The binder covers a surface of the endoribonuclease YbeY from Commensalibacter that comprises an exposed strand, the loop leading into it and the helical stretch that follows. The binder is a 65-residue minibinder, which pairs its third strand with the target strand and lays its helix against the helical stretch.

Target sequence: MQPIYQTRQSLNEKLIVQERQWCRFMPKLLPLIYRIHQVLPITEETNLCFSNDLAIKKLNGQFRGKNKPTNVLTFELPDGGMVGGDIIFALQTIQKEASQNKRPFMHHLAHLMIHGLLHLQGYDHIYVNDAKEMEMKEALLLQKLNIPNPWKLYPLRSL

Starting binder sequence: GPITIEVEDKNINGEDYVFIRLFDFEGNMRMEIDISGEGEELRERAEFLTRVAQDHVDEINRAHQ

Backbone model:
Amino acid sequence: MQPIYQTRQSLNEKLIVQERQWCRFMPKLLPLIYRIHQVLPITEETNLCFSNDLAIKKLNGQFRGKNKPTNVLTFELPDGGMVGGDIIFALQTIQKEASQNKRPFMHHLAHLMIHGLLHLQGYDHIYVNDAKEMEMKEALLLQKLNIPNPWKLYPLRSL
Amino acid sequence: GPITIEVEDKNINGEDYVFIRLFDFEGNMRMEIDISGEGEELRERAEFLTRVAQDHVDEINRAHQ
């Protein structure tokens, strides 16, 4: 008759390191995750899975019907009003995107992580107004982290 | 208060895991790092990540002085 879950005991994340090549990024990744938590509400029951293209391709095929890799997948917790879920990162795809966009890997990763976290909080980008709101939130969070935003918000571009 | 680290080795269904856990002063777990693997390769990664976690914790704890 034990209350099995002491949910009040932690405001935590689990970092699941599936792809060993992520390890060399961890010295910068841990401080980054800590800083993100300072500017974005901490979600209980969140798993950050540092994975690879093959694992994500398999999941994408199994759960989304798309047999191809992608940079990140999010899985929300089923119902119940709880905020949280899984965010799964594909190392090779993220590295390729960062290189193609000439953006530091850690800046691109931070952006993707914030994007996934906002999805877990219920933001989406299916409708134009919702996509704009989410994009603005991402820009503000990146600014608080001193990470350059790949889109420059008007009117700061006006001379 | 200071954040502390605990490391647990565990075999689950024949697979070896290492869990690196960060706790605050109140005993709440703030973060858990899960890795799995075999033999010396797993041990080396666990030692590296434990050192990385310790450096991170030391920086956080220093900021509270």

All structures and binding outcomes described here are computational predictions, and none has been measured. Each round applies one or two mutations to the parent sequence, meaning the best design so far, and compares the variant with it. Mutations are always in the binder.

Round 1 tests p.Asp34Gln in the pairing strand, where Asp34 forms backbone hydrogen bonds with target Leu15 and Val17 and rests against Ile16. The mutation is predicted to improve binding, and the variant becomes the parent sequence. Gln34 keeps those contacts and adds a hydrogen bond to target Lys14, which binder Glu32 no longer touches. A longer, neutral polar side chain may suit this part of the strand better.

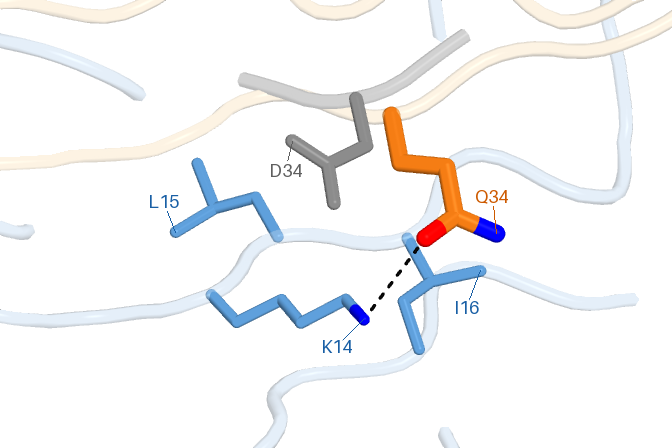
The p.Asp34Gln site beside target Lys14, Leu15 and Ile16, with the old side chain in gray, the new one in orange and target residues in blue. Throughout, dashed lines are the polar contacts of just the one model drawn; the discussion ignores those that don't recur across predictions.

Round 2 makes two strand mutations, p.Arg30Val/p.Ile33Val. Arg30 contacts target Leu11, and binder Ile33 contacts target Leu15, Met26 and Leu30. The predictions suggest a looser binder than the parent sequence, which is retained. Val30 keeps Leu11 and gains a backbone hydrogen bond with target Asn12, but Val33 reaches only Leu15. Lost hydrophobic packing may be responsible, although the two mutations are not separated.

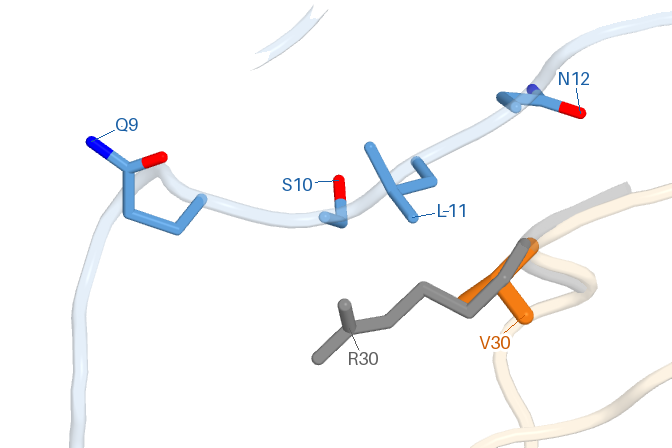
The p.Arg30Val site with target Gln9, Ser10, Leu11 and Asn12.

Round 3 moves to the helix with p.Val52Ala/p.His64Arg. Val52 sits against target Met26, Pro27 and Leu30, while His64 grazes target Tyr34. The modelled interface is likely about as good as that of the parent sequence, and neither mutation is kept. Ala52 retains only Pro27, Arg64 remains peripheral, and binder Phe48 picks up target Arg24, which might offset the lost packing.

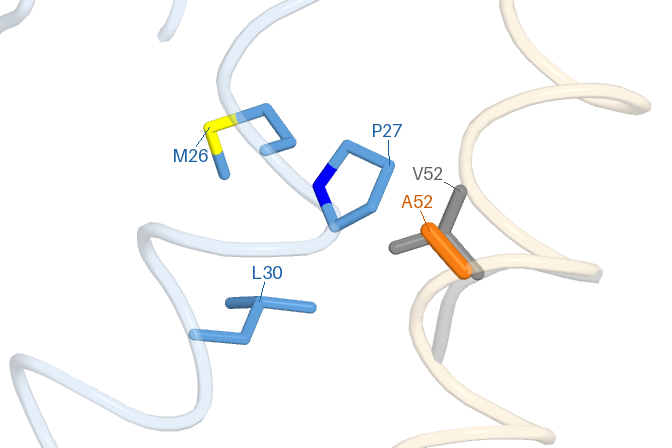
The p.Val52Ala site with target Met26, Pro27 and Leu30.

Round 4 tests p.Phe48Ile at a helix position that touches target Cys23. Relative to the parent sequence, the mutation makes the predicted interaction weaker, and it is dropped. Ile48 has no lasting contact with the target, probably because a shorter, branched side chain cannot span the gap that the ring crosses.

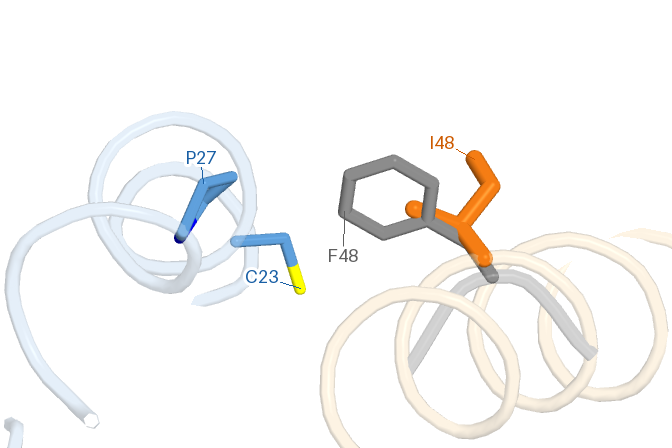
The p.Phe48Ile site with target Cys23 and Pro27.

Round 5 combines two loop mutations, p.Ile3Met/p.Met29Leu. Ile3 has no persistent target contact, and Met29 only brushes target Leu11 and Asn12. The computed interface is plausibly more stable, and both are carried forward. Met3 remains outside the interface, Leu29 settles against Asn12, and binder Met31 exchanges target Leu30 for target Ile33. Firmer seating of the loop could explain the gain, but neither mutation is tested alone.

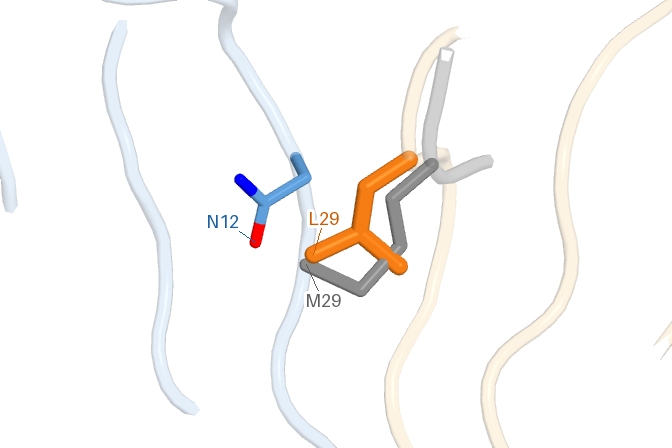
The p.Met29Leu site with target Asn12.

Round 6 applies p.Glu32Met/p.Phe48Asn. Glu32 pairs through its backbone with target Glu13 and Leu15 and forms a salt bridge with Lys14, while Phe48 touches target Cys23 and Pro27. With both in place, the binder is predicted to underperform the parent sequence, which stands. Met32 keeps the pairing and lies against Lys14 without a salt bridge, Asn48 disengages, and binder Ile33 loses target Met26. Any of these losses could contribute.

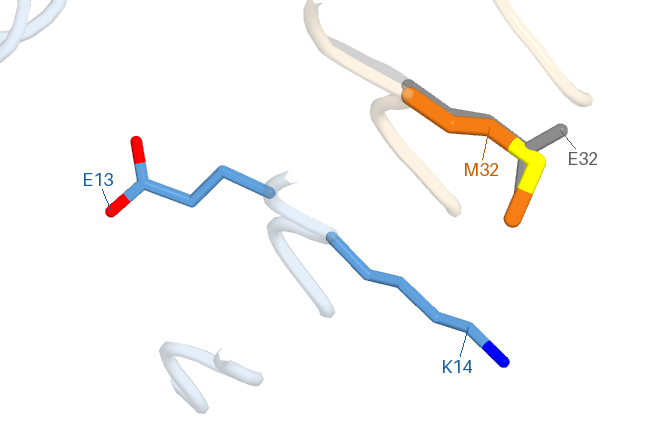
The p.Glu32Met site with target Glu13 and Lys14.

Round 7 tests p.Arg30Gln/p.Gln34Tyr. Arg30 now makes a backbone hydrogen bond with target Glu13, and Gln34 pairs with target Leu15 and Val17 and touches Ile16. The mutations are predicted to weaken binding greatly and are discarded. Tyr34 preserves the contacts at its position, whereas Gln30 loses its backbone bond and only skims the target. That end of the strand pairing may fray, though a cost from the bulky tyrosine cannot be excluded.

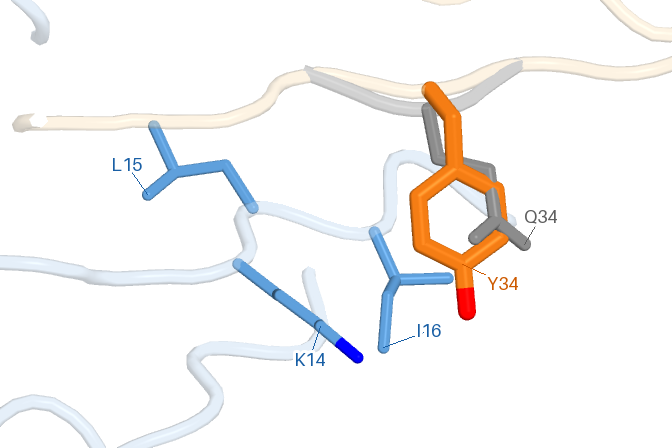
The p.Gln34Tyr site with target Lys14, Leu15 and Ile16.

Round 8 introduces p.Glu32Lys/p.His56Trp. Glu32 has its salt bridge with target Lys14, and His56, in the helix, contacts target Leu30, Pro31 and Tyr34. The binder is expected to be looser than the parent sequence, so neither is kept. Trp56 meets the same three residues, but Lys32 puts a positive charge beside Lys14, and binder Arg30 trades its backbone bond with target Glu13 for contact with His37. Repulsion is a reasonable explanation, with the tryptophan's share unknown.

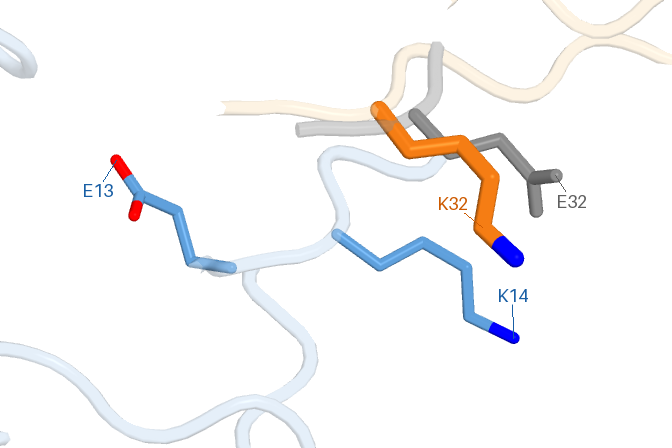
The p.Glu32Lys site with target Glu13 and Lys14.

Round 9 tests p.Phe48Leu, replacing the ring that lies against target Cys23 and Pro27. The modelled interface is likely worse than that of the parent sequence, and Phe48 stays. Leu48 makes only glancing contact with Cys23. Together with the isoleucine variant, this suggests that hydrophobicity alone is insufficient and that the reach or flat face of a ring matters.

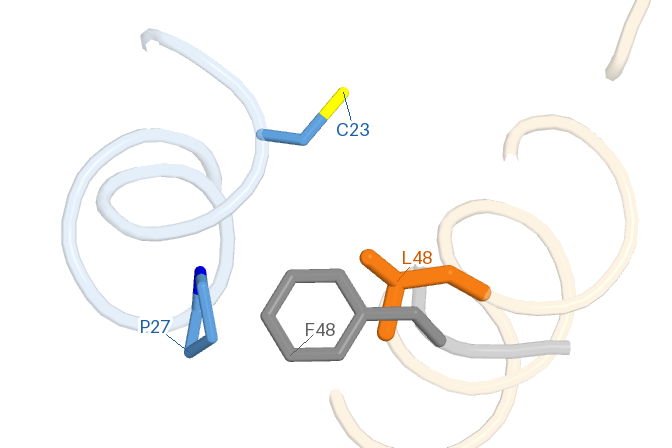
The p.Phe48Leu site with target Cys23 and Pro27.

Round 10 applies p.Glu41Arg near the start of the helix, where Glu41 lies against target Arg20 and forms a salt bridge with it. Relative to the parent sequence, the computed interaction is weaker, and the mutation is rejected. Arg41 places a like charge next to Arg20, so an attraction has probably become a repulsion.

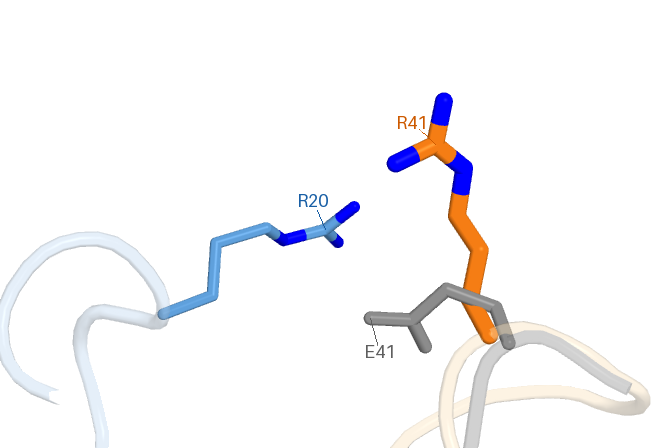
The p.Glu41Arg site with target Arg20.

Round 11 combines p.Gln34Glu/p.Phe48Tyr. Gln34 contacts target Leu15, Ile16 and Val17, and Phe48 contacts target Cys23 and Pro27. The predicted interface is plausibly as stable as before, and the parent sequence is unchanged. Glu34 adds a salt bridge with target Lys14, while Tyr48 holds Cys23 but not Pro27. Both mutations may be neutral here, or their effects may cancel.

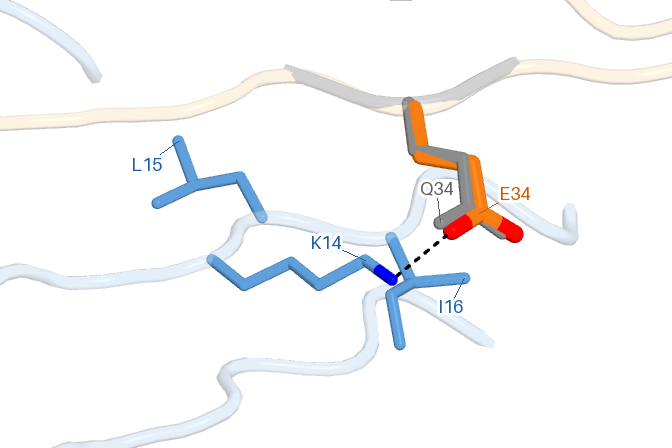
The p.Gln34Glu site with target Lys14, Leu15 and Ile16.

Round 12 tests p.Gln34Met, at the residue that pairs with target Leu15 and Val17 and leans on Ile16. With it in place, the binder is expected to underperform the parent sequence, and Gln34 remains. Met34 makes the same contacts, although binder Ile33 loses target Met26. The local contacts do not explain the result, but a polar tip may be preferable near target Lys14.

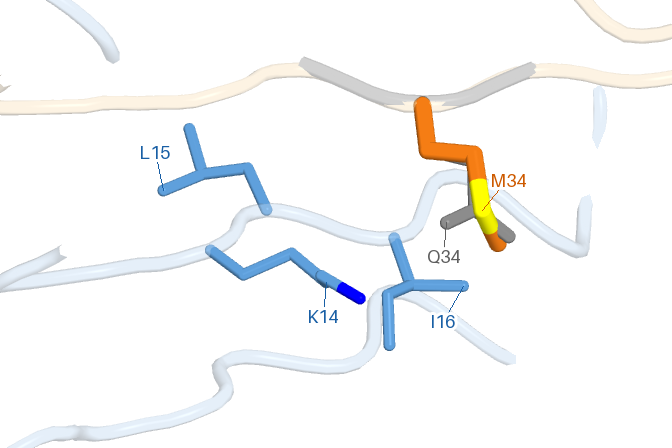
The p.Gln34Met site with target Lys14, Leu15 and Ile16.

Round 13 introduces p.Arg45Met in the helix. Arg45 lies against target Arg20 and Cys23, with its charge close to that of Arg20. The mutation is predicted to improve binding and joins the parent sequence. Met45 touches both residues, which suggests that it removes repulsion while preserving the packing. Elsewhere, binder Arg30 gains target Tyr34 and His37, binder Met31 gains target Glu13, and binder Ile33 loses target Met26.

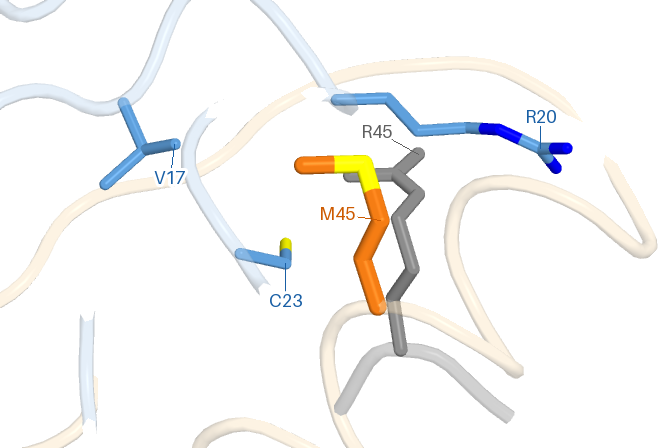
The p.Arg45Met site with target Val17, Arg20 and Cys23.

Round 14 applies p.Gln34Glu/p.Ile60Val. Gln34 still contacts target Leu15, Ile16 and Val17, and Ile60, late in the helix, rests on target Tyr34. The pair likely makes a looser binder in the predictions and is not adopted. Both new residues keep the same partners, with no salt bridge from Glu34 this time. Binder Val52 loses target Leu30, while binder Glu41 regains its salt bridge with target Arg20. These contacts identify no clear cause.

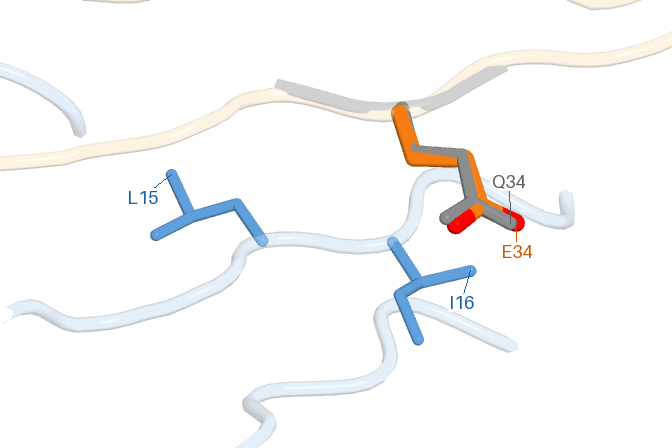
The p.Gln34Glu site with target Leu15 and Ile16.

Round 15 tests p.Arg30His/p.Glu32Ile. Arg30 holds target Glu13 by a backbone hydrogen bond and a salt bridge and reaches Tyr34 and His37, while Glu32 pairs with target Glu13 and Leu15. The modelled interface is likely far worse than that of the parent sequence, which is retained. His30 keeps only Tyr34, whereas Ile32 maintains its pairing and touches target Lys14. The losses at position 30 offer the more obvious explanation, but that mutation is not isolated.

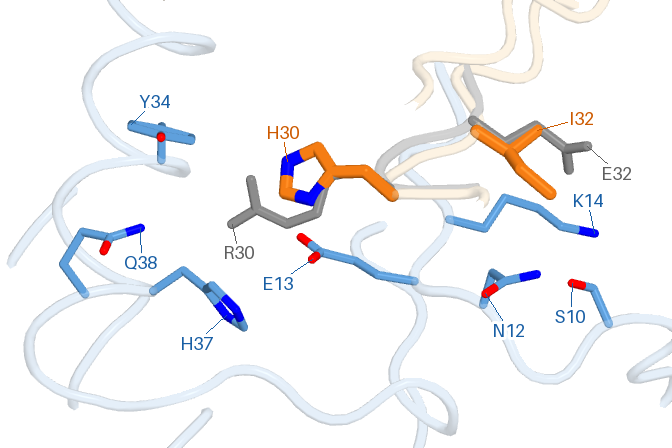
The p.Arg30His/p.Glu32Ile sites with target residues including Glu13, Lys14, Tyr34 and His37.

Round 16 makes p.Leu29Ile in the loop, where Leu29 contacts target Asn12. Relative to the parent sequence, the predicted interaction is weaker, and Leu29 stays. Ile29 still touches Asn12, and binder Arg30 even gains a hydrogen bond to target His37, so the contacts do not account for the decline. Branching next to the backbone may suit this loop less well.

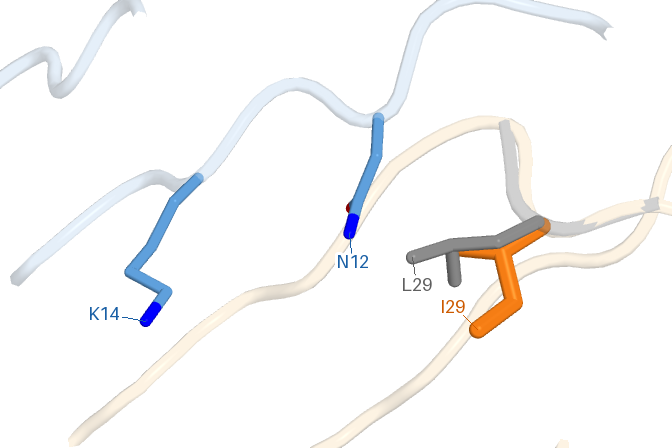
The p.Leu29Ile site with target Asn12 and Lys14.

Round 17 tests p.Gln34Glu alone, opposite target Leu15, Ile16 and Val17. The computed interface is plausibly less stable, and the mutation is dropped. Glu34 reproduces the glutamine's contacts with all three, leaving the cause unclear. Since aspartate also ranks below glutamine, the position appears to prefer an amide to an acid, and this mutation could account for round 14 without any cost from Val60.

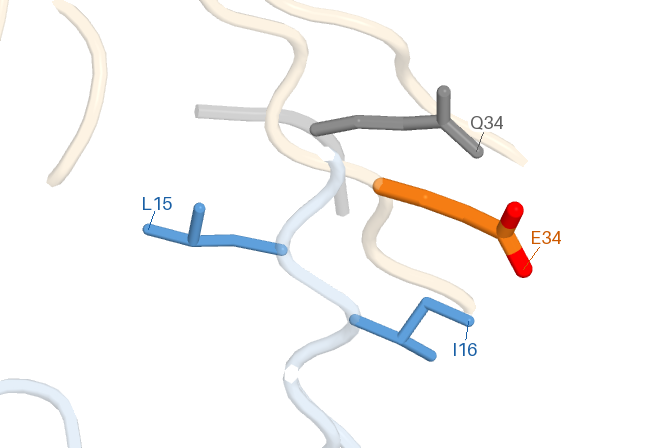
The p.Gln34Glu site with target Leu15 and Ile16.

Round 18 applies p.Met31Val in the strand, where Met31 spans target Glu13, Leu15 and Leu30. With it in place, the binder is predicted to underperform the parent sequence, and Met31 is kept. Val31 reaches only Leu15, binder Ile33 loses target Leu30, and binder Arg30 loses its salt bridge and its contact with target Tyr34. Valine probably underfills this space, and new polar contacts from binder Glu32 and Gln34 to target Lys14 do not appear to compensate.

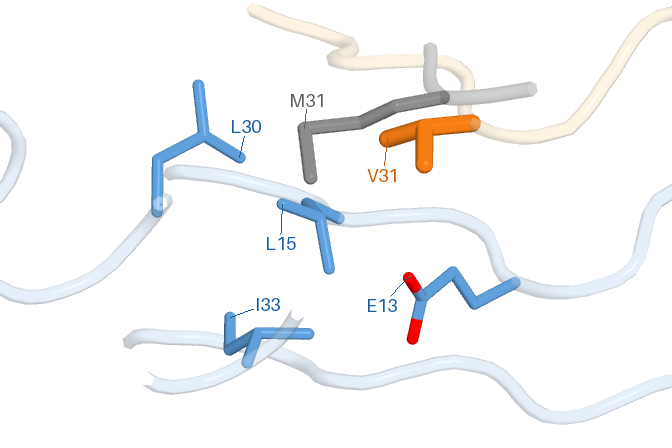
The p.Met31Val site with target Glu13, Leu15, Leu30 and Ile33.

Round 19 tests p.Ile35Thr at the strand position that lies against target Val17. The mutation is predicted to weaken binding greatly and is rejected. The variant cannot be placed reliably on the target, so its contacts are unknown. A smaller, polar residue may disrupt hydrophobic packing at this end of the strand or destabilize the binder itself.

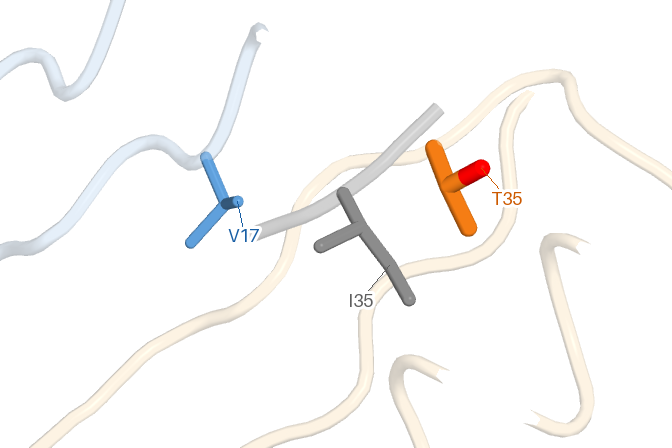
The p.Ile35Thr variant laid onto the pose of the parent sequence, with target Val17.

The best design overall is that of round 13, carrying p.Ile3Met/p.Met29Leu/p.Asp34Gln/p.Arg45Met. It is predicted to bind far better than the starting design, and its interface is modelled with confidence.

Final binder sequence: GPMTIEVEDKNINGEDYVFIRLFDFEGNLRMEIQISGEGEELREMAEFLTRVAQDHVDEINRAHQ

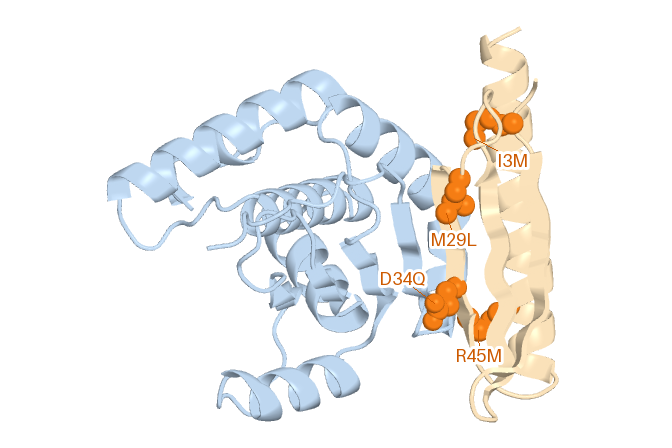
The whole final complex, with the target in pale blue, the binder in pale orange and side chains that differ from the start as orange spheres.

The predictions favor a binder whose positions 30, 32 and 34 pair through the backbone with target Glu13, Leu15 and Val17. Between and after these, sizeable hydrophobic residues (binder Met31, Ile33 and Ile35) cover target Leu15, Val17 and Leu30. Glutamine is the best residue tried at position 34, and leucine is preferred to isoleucine at position 29. Every variant lacking binder Arg30 or Glu32 ranks lower, although each carries two mutations.

On the binder helix, the predictions favor acidic residues near target Arg20, with Glu41 against it and Glu44 supplying the salt bridge in the final complex. They also favor an uncharged packing residue at position 45 and an aromatic ring at position 48, over target Cys23 and Pro27. Binder Leu49, Val52, His56 and Ile60 extend the packing as far as target Tyr34, but their individual requirements are less certain. The changes to avoid are positive charge beside target Arg20, and possibly Lys14, an aliphatic replacement for the ring at position 48, and smaller or polar residues at the strand's hydrophobic positions.